Mutating an antibody against a YicC-like N-terminal domain

The antibody covers a loop with two adjacent phenylalanines, the strands on either side, and nearby loops. This aromatic patch is bordered by lysines and an arginine, with a glutamate off to one side. It belongs to a YicC-like N-terminal domain-containing protein from Cytophagales. Every structure and binding effect described here is predicted by computation, not measured.

Target sequence: MNERLPFTTDVNDFDYASGLLSLQGQQLFLQMEVKDGFTEAPKTDLQEITIQLHQLEKVVLKSNFFRVKLILYTNDLKVAKQVPGYQNNVIKLKIPKKQAINAKKLAAELQLGISEIQLRNAQRNRTNS

Starting antibody Fv: VH: QVQLQESGPGLVAPSQSLSITCTVSGFSLTRSFINWVRQPPGKGLEWLGMIRADGDTAYNSALKSRLSISKDNSKSQVFLKMNSLHTDDTARYYCARVLKDSLSYWGQGTTLTVSS VL: DIVLTQSPASLSASVGETVTITCRASGNVDGYLAWYQQKQGKSPQLLVYYADNLADGVPSRFSGSGSGTQYSLKINSLQPEDFGSYYCQHSYDNSVTFGGGTKLEIK

Predicted starting complex, target first:
Amino acid sequence: MNERLPFTTDVNDFDYASGLLSLQGQQLFLQMEVKDGFTEAPKTDLQEITIQLHQLEKVVLKSNFFRVKLILYTNDLKVAKQVPGYQNNVIKLKIPKKQAINAKKLAAELQLGISEIQLRNAQRNRTNS
Amino acid sequence: QVQLQESGPGLVAPSQSLSITCTVSGFSLTRSFINWVRQPPGKGLEWLGMIRADGDTAYNSALKSRLSISKDNSKSQVFLKMNSLHTDDTARYYCARVLKDSLSYWGQGTTLTVSS
Amino acid sequence: DIVLTQSPASLSASVGETVTITCRASGNVDGYLAWYQQKQGKSPQLLVYYADNLADGVPSRFSGSGSGTQYSLKINSLQPEDFGSYYCQHSYDNSVTFGGGTKLEIK
């Protein structure tokens, strides 16, 4: 039973994207669409984006009075470009404040998986030298 | 074009209630957080409260017992209600839209005078 | 609630000077601090968000800095249009709070 976490992104001053986020194994799934910020009418079909954990350098969860943000730092601009509203190699997902506990849980799972991959890569680099 | 415009009664007697309307255009209230801020004559800014996109509200703790914020998404209107007015509530009242976790767009404000 | 203390409360300066306004928080606000400019008789306008990001259309002579509990707004080479009041504001934790303001006057 995978929890799906609702999110939005700012695409530009006029458009936003909304969707659902889930982690399954070593894959982060985003199901999302771009919408008009005023009418909320869809501008794109539903997009399904898969990000491999080995394509992430780190994940940061930030929270303030207004919202929770899940910030994904990718290791490749081509990875971030898949997601409407990316900024350089960074994907910023706004999470409703009501979902803060679930966002914290997901962020911890992501960070653990990323750290495990980084540890394996560091071990390979030592044996190759 | 993002716009916010406040409208209110202008003059109200002490102990009565205030209702100020913020009418917005150029964005949807179903996706936006609207904050209320006031400024007494010659003084600083005081945050009053916020209504979130989903309708949840938060209030300045010192004023919470007297404040109510609501909205009508279909009319693009946000309402500030304040009960038990004092002369100290005389101020210019602003509504503001949150973007970048900051009060990015402000209305022109409307002046409320509380006087007998 | 976190209290913001701005200093100075008022400041006189000449066109072309550089000024710094400070904002001290009674607790950590983790960079969730904004600066606003308010000209006489006008609504406040956002200058800086997230401590050091300039809002769209704000001249590069403005800059914000700081972290934790200490924040500053710097205005290089003051112009006549920069005179007015300045407010810091945090949006950390469970509240929004403004500083007491700084009035910047022409000398």

Numbering is sequential along each chain. Antibody residues are marked HC (heavy chain) or LC (light chain), and unmarked residues are the target's. Each mutant is compared with the baseline, the best design so far.

The first mutant is HC S28T + LC V96L. HC Ser28 hydrogen-bonds to Glu40, and LC Val96, in CDR-L3, packs against Phe65 and Phe66. The modelled interface improves, and both mutations enter the baseline. The threonine only grazes Phe38 and Glu40, the leucine keeps both aromatic contacts, and LC Asn94 gains a hydrogen bond to Lys97. Leucine may fill the space better, though neither mutation is tested alone.

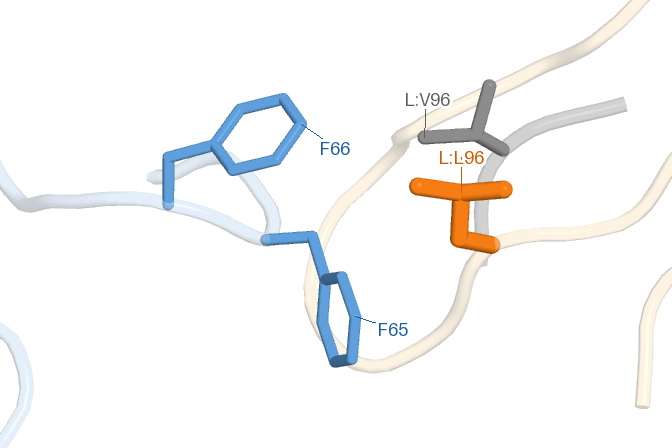
LC V96L beside Phe65 and Phe66, with the old side chain gray, the new one orange and target residues blue. Each close-up shows one of several predicted models, with close polar atoms joined by dashes; some don't hold up in repeat predictions, and the text doesn't count them.

HC F33I + LC N94G replaces a CDR-H1 ring lying against Phe66 and the asparagine bonded to Lys97. Predicted binding is essentially unchanged, so the baseline stays. Isoleucine packs on Phe66 and Arg67, while glycine gives up the Lys97 bond. HC Arg31 gains a salt bridge to Asp10 and HC Thr30 loses its bond to Glu40, so gains and losses may cancel.

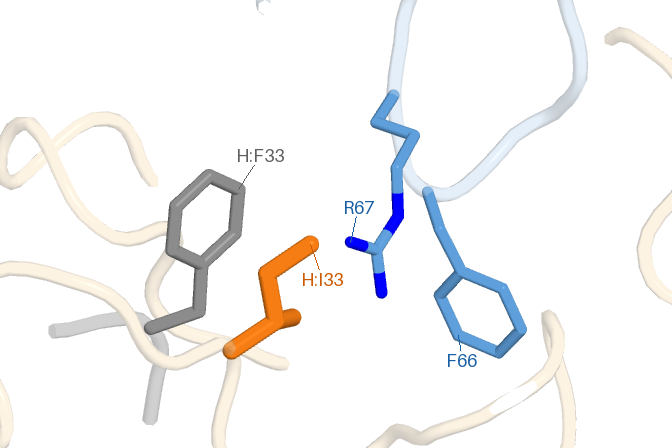
HC F33I with Phe66 and Arg67.

LC Y92I + S95A alters two CDR-L3 residues that only brush Phe65. Predicted binding is reduced. The replacements also make little contact, but LC Asp93 loses its backbone bonds to Phe65 and Lys97, and LC Asn94 its bond to Lys97. The original residues may help shape the loop.

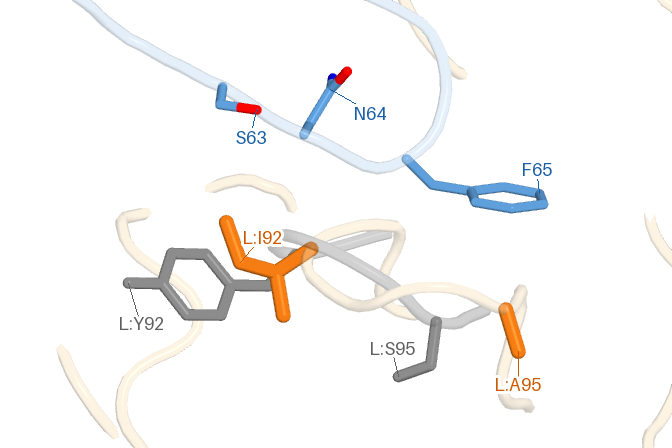
LC Y92I + S95A near Ser63, Asn64 and Phe65.

In HC D54F + LC S95R, the CDR-H2 aspartate being replaced forms a salt bridge with Lys98, and the serine skims Phe65. The modelled interface deteriorates sharply. Phenylalanine rests on Pro96, and arginine gains no real contact. Losing a charge pair while adding positive charge near a basic surface is the likely cost.

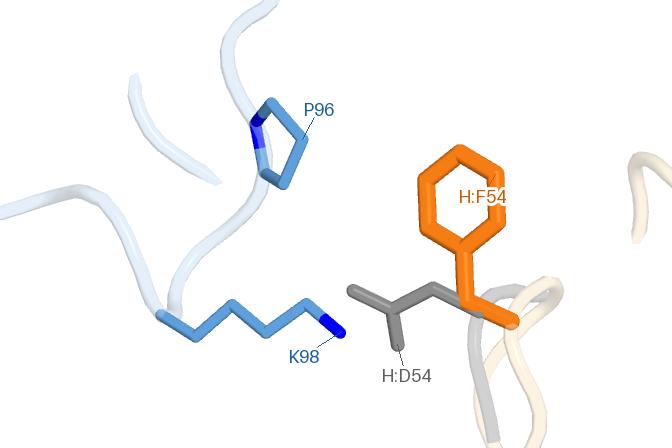
HC D54F with Pro96 and Lys98.

HC A58I + S102P changes an alanine packed against Phe65 and a CDR-H3 serine at the fringe of Phe66. The pair is computed to be unfavorable. The contacts stay much the same and do not explain why, though crowding or a constrained loop is possible.

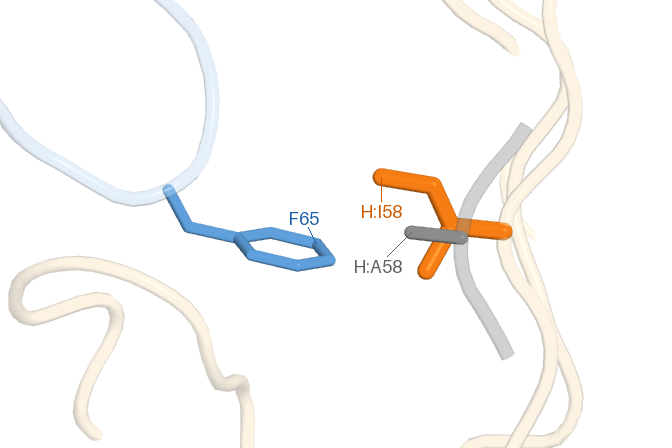
HC A58I beside Phe65.

Next comes HC D101Y + LC Y32F. HC Asp101, in CDR-H3, hydrogen-bonds to Asn64, packs on Phe66 and pairs with Arg67, while LC Tyr32 lies against Asn64. Predicted binding is greatly reduced. The new tyrosine makes only glancing contacts, the phenylalanine packs on Ser63 and Asn64, and LC Asn94 loses Lys97. The added packing probably cannot replace the aspartate's polar bonds.

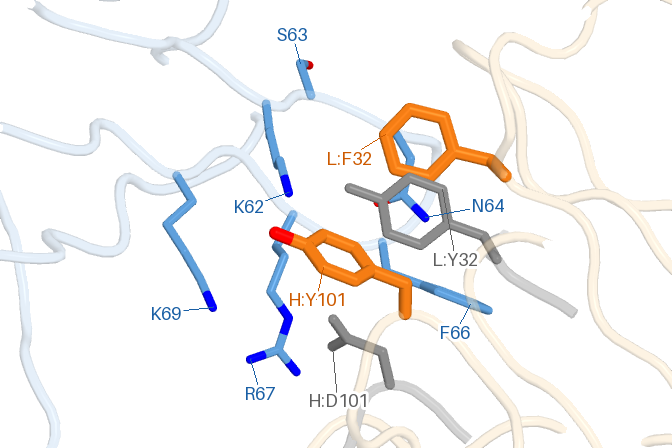
HC D101Y + LC Y32F among Lys62, Ser63, Asn64, Phe66, Arg67 and Lys69.

LC D93S + S95I replaces the aspartate whose backbone bonds to Phe65 and Lys97, along with the serine near Phe65. The modelled interface deteriorates. Both backbone bonds disappear, as does the bond from LC Asn94 to Lys97. Serine has the same backbone groups as aspartate, so the loop has probably shifted.

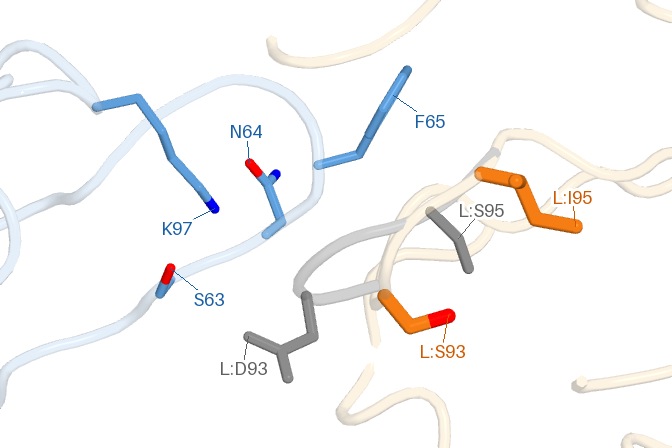
LC D93S + S95I near Ser63, Asn64, Phe65 and Lys97.

HC N35K + LC N94E changes an asparagine that scarcely reaches Phe66 and the one bonded to Lys97. This is computed to be strongly unfavorable. The lysine finds no stable partner, and the glutamate lies against Phe65 instead of pairing with Lys97. Framework HC Trp47 and the LC Asp93 backbone both lose Phe65. Charges placed so near the aromatic patch may disturb its seating.

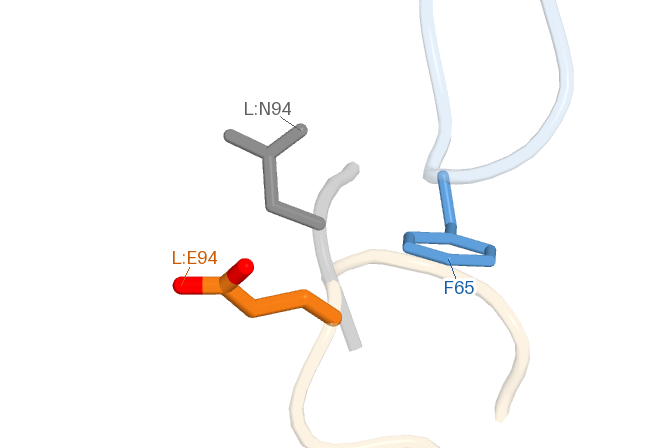
LC N94E beside Phe65, with the old binder laid onto the new pose.

With HC R31A + LC N94D, the Lys97 partner changes along with an arginine that packs on Tyr16 and Glu40 and bonds to the Gly37 backbone. Predicted binding is reduced. Alanine only grazes Glu40, and aspartate makes no salt bridge to Lys97. Since the mutant with glycine at LC 94 held level, the lost arginine contacts or the new charge may matter more than the lost Lys97 bond.

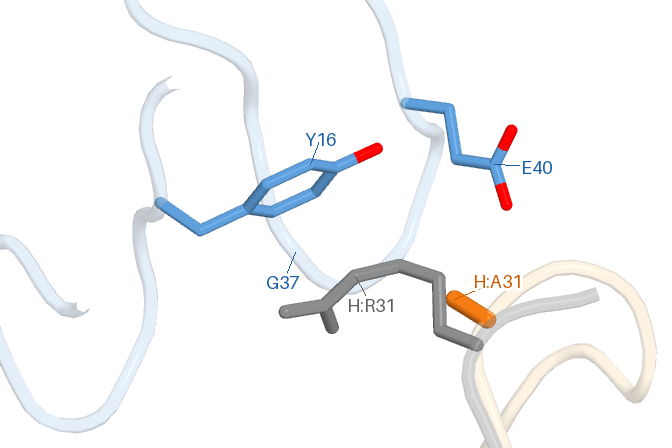
HC R31A with Tyr16, Gly37 and Glu40.

HC D54R + V98W replaces the partner of Lys98 and a CDR-H3 valine packed on Phe66. The modelled interface deteriorates severely. The mutant cannot be placed reliably on the target, so its contacts are unknown. Repulsion from Lys98 and crowding of Phe66 are both plausible.

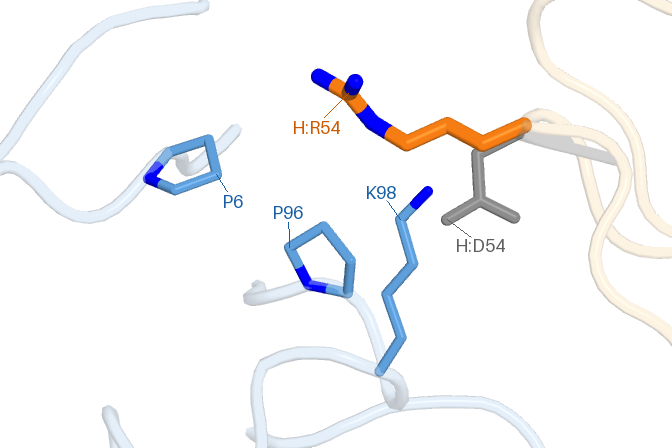
HC D54R near Pro6, Pro96 and Lys98, with the mutant laid onto the earlier design's pose.

HC D101T + LC Y50D changes the aspartate that engages Asn64, Phe66 and Arg67, and a CDR-L2 tyrosine lightly touching Lys69. The result is computed to be unfavorable. Threonine keeps neither the hydrogen bond nor the salt bridge, and the new aspartate has no lasting contact. Acidic charge seems to help only where it reaches a partner.

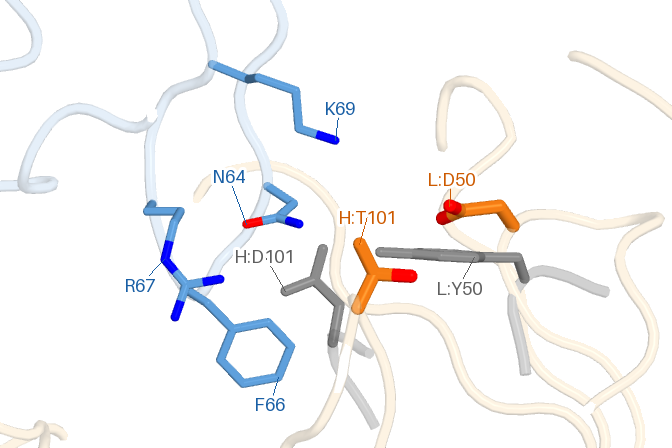
HC D101T + LC Y50D near Asn64, Phe66, Arg67 and Lys69.

In HC F33W + R52K, the original phenylalanine packs on Phe66, and the CDR-H2 arginine bonds to the backbone of Phe65 and Phe66 and lies against Lys97. Predicted binding is much reduced, and no dependable pose emerges. Tryptophan may be too large, or lysine may fail to reproduce the arginine's bonds.

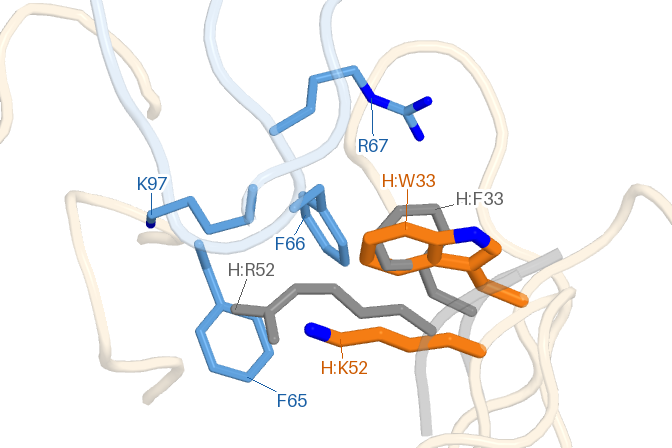
HC F33W + R52K with Phe65, Phe66, Arg67 and Lys97.

HC F33H + R52Y changes the same two residues, with their contacts to Phe65, Phe66 and Lys97. The modelled interface improves, and this mutant becomes the baseline. Histidine packs on Phe66 and bonds to its backbone, while tyrosine bonds to the Phe65 backbone and packs on Phe66 and Lys97. The two rings share the arginine's former bonds, and probably also gain from removing a positive charge beside Lys97.

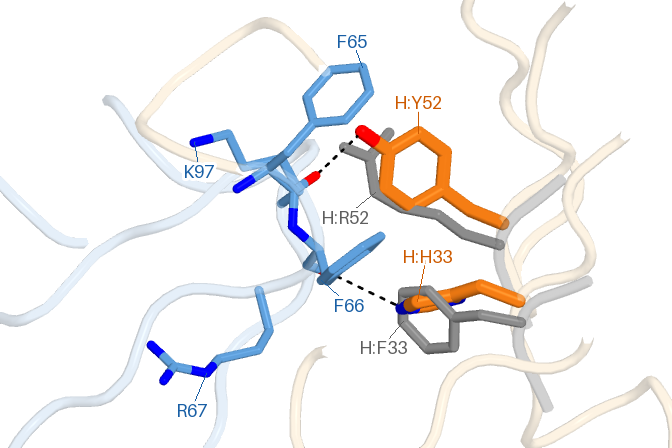
HC F33H + R52Y with Phe65, Phe66, Arg67 and Lys97.

HC A53P + LC D93E changes a CDR-H2 alanine with no steady contact and the aspartate whose backbone holds Phe65 and Lys97. Predicted binding is improved, and both mutations are carried forward. Glutamate keeps those bonds and adds a hydrogen bond to Ser63 and a salt bridge to Lys104, presumably through its longer reach. HC Asp101 also pairs with Lys69. Proline stays off the target but could stiffen its loop, so the credit cannot be divided.

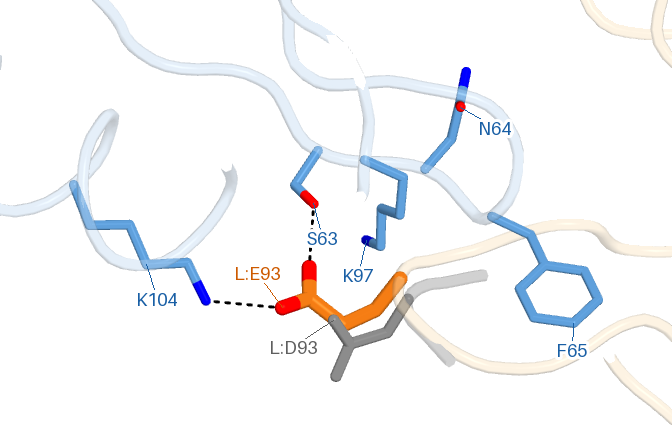
LC D93E with Ser63, Asn64, Phe65, Lys97 and Lys104.

HC D101W + LC N94W replaces the aspartate now paired with both Arg67 and Lys69, and the asparagine bonded to Lys97. The combination is computed to be unfavorable. HC Trp101 spreads over Lys62, Ser63, Asn64, Arg67 and Lys69, and LC Trp94 packs on Lys97. Some new polar bonds form, but the aspartate's salt bridges go, as does one from LC Asp30 to Lys62. Broader packing apparently does not repay those losses.

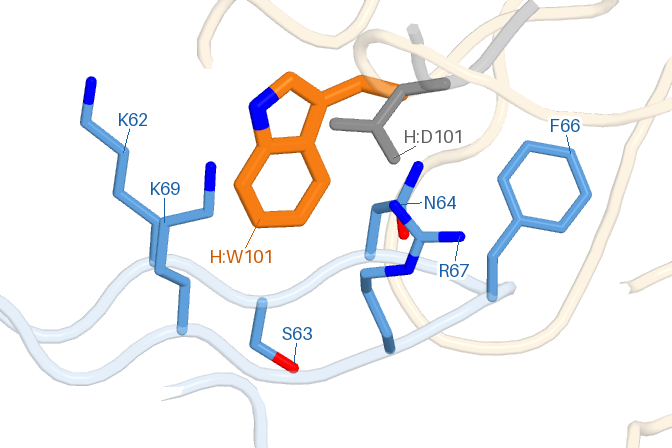
HC D101W among Lys62, Ser63, Asn64, Phe66, Arg67 and Lys69.

HC R31G + H33K replaces the arginine touching Tyr16, Gly37 and Glu40 and the histidine holding Phe66. The modelled interface deteriorates markedly. Glycine leaves the target, and lysine packs on Phe66 without the backbone bond. The salt bridges to Lys62 and Lys69 also vanish. Lost contacts and a positive charge near Arg67 may both contribute.

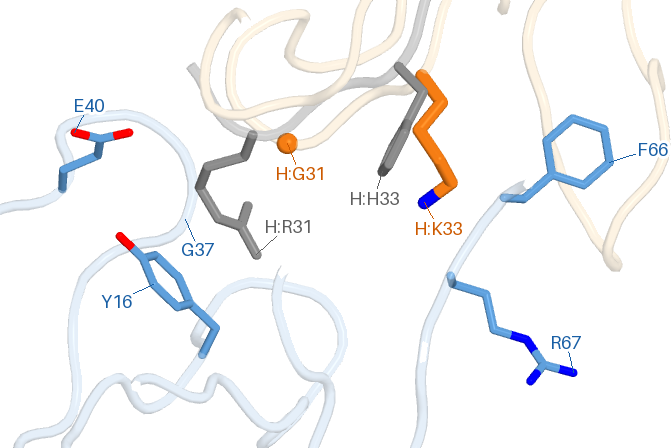
HC R31G + H33K with Tyr16, Gly37, Glu40, Phe66 and Arg67.

HC Y52R + V98G changes two residues packed on Phe66, of which the tyrosine also contacts Phe65 and Lys97. Predicted binding is reduced. Arginine retains Phe65 and Lys97, but neither replacement packs on Phe66, and HC Asp101 and LC Leu96 lose that ring too. Its enclosure appears to loosen.

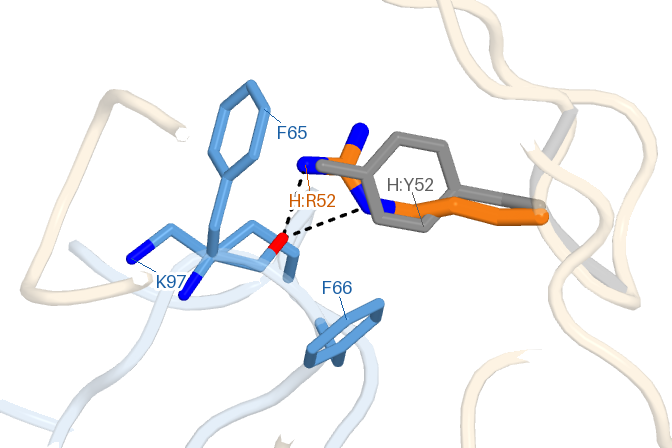
HC Y52R with Phe65, Phe66 and Lys97.

The best design overall carries HC S28T + F33H + R52Y + A53P and LC D93E + V96L. Its interface is modelled with confidence, and its predicted binding is greatly improved over the start.

Final sequence: VH: QVQLQESGPGLVAPSQSLSITCTVSGFTLTRSHINWVRQPPGKGLEWLGMIYPDGDTAYNSALKSRLSISKDNSKSQVFLKMNSLHTDDTARYYCARVLKDSLSYWGQGTTLTVSS VL: DIVLTQSPASLSASVGETVTITCRASGNVDGYLAWYQQKQGKSPQLLVYYADNLADGVPSRFSGSGSGTQYSLKINSLQPEDFGSYYCQHSYENSLTFGGGTKLEIK

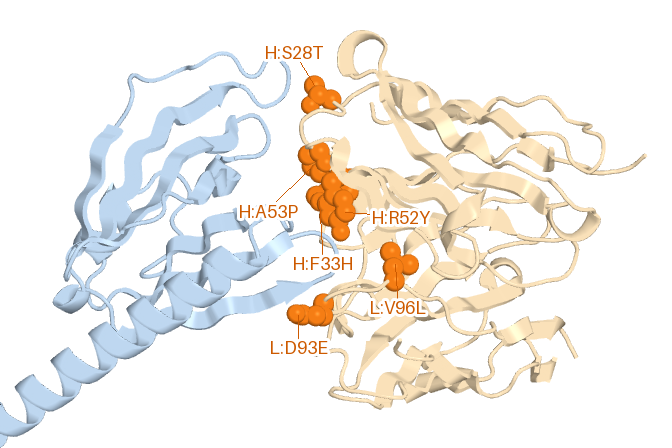
The final complex, with the target pale blue, the binder pale orange and the side chains that differ from the start as orange spheres.

The predictions favor a binder that encloses Phe65 and Phe66 and hydrogen-bonds to their backbone. HC Trp47, HC Met50, HC Ala58, HC Val98 and LC Leu96 supply nonpolar packing. HC His33 and HC Tyr52 combine rings with hydrogen bonds, and LC Ser91 and LC Glu93 bond to Phe65 through their own backbones.

Around that core, they favor acids that reach a basic partner: HC Asp101 for Arg67 and Lys69, HC Asp54 for Lys98, LC Glu93 for Lys104 and LC Asp30 for Lys62. At the edge, long HC Arg31 spans Tyr16, Gly37 and Glu40. Because mutations come in pairs, individual preferences remain inferences. The predictions argue against trading the paired acids for rings or neutral side chains, adding positive charge near the core, placing an acid at LC 94, greatly resizing HC 98, or disturbing the CDR-L3 backbone.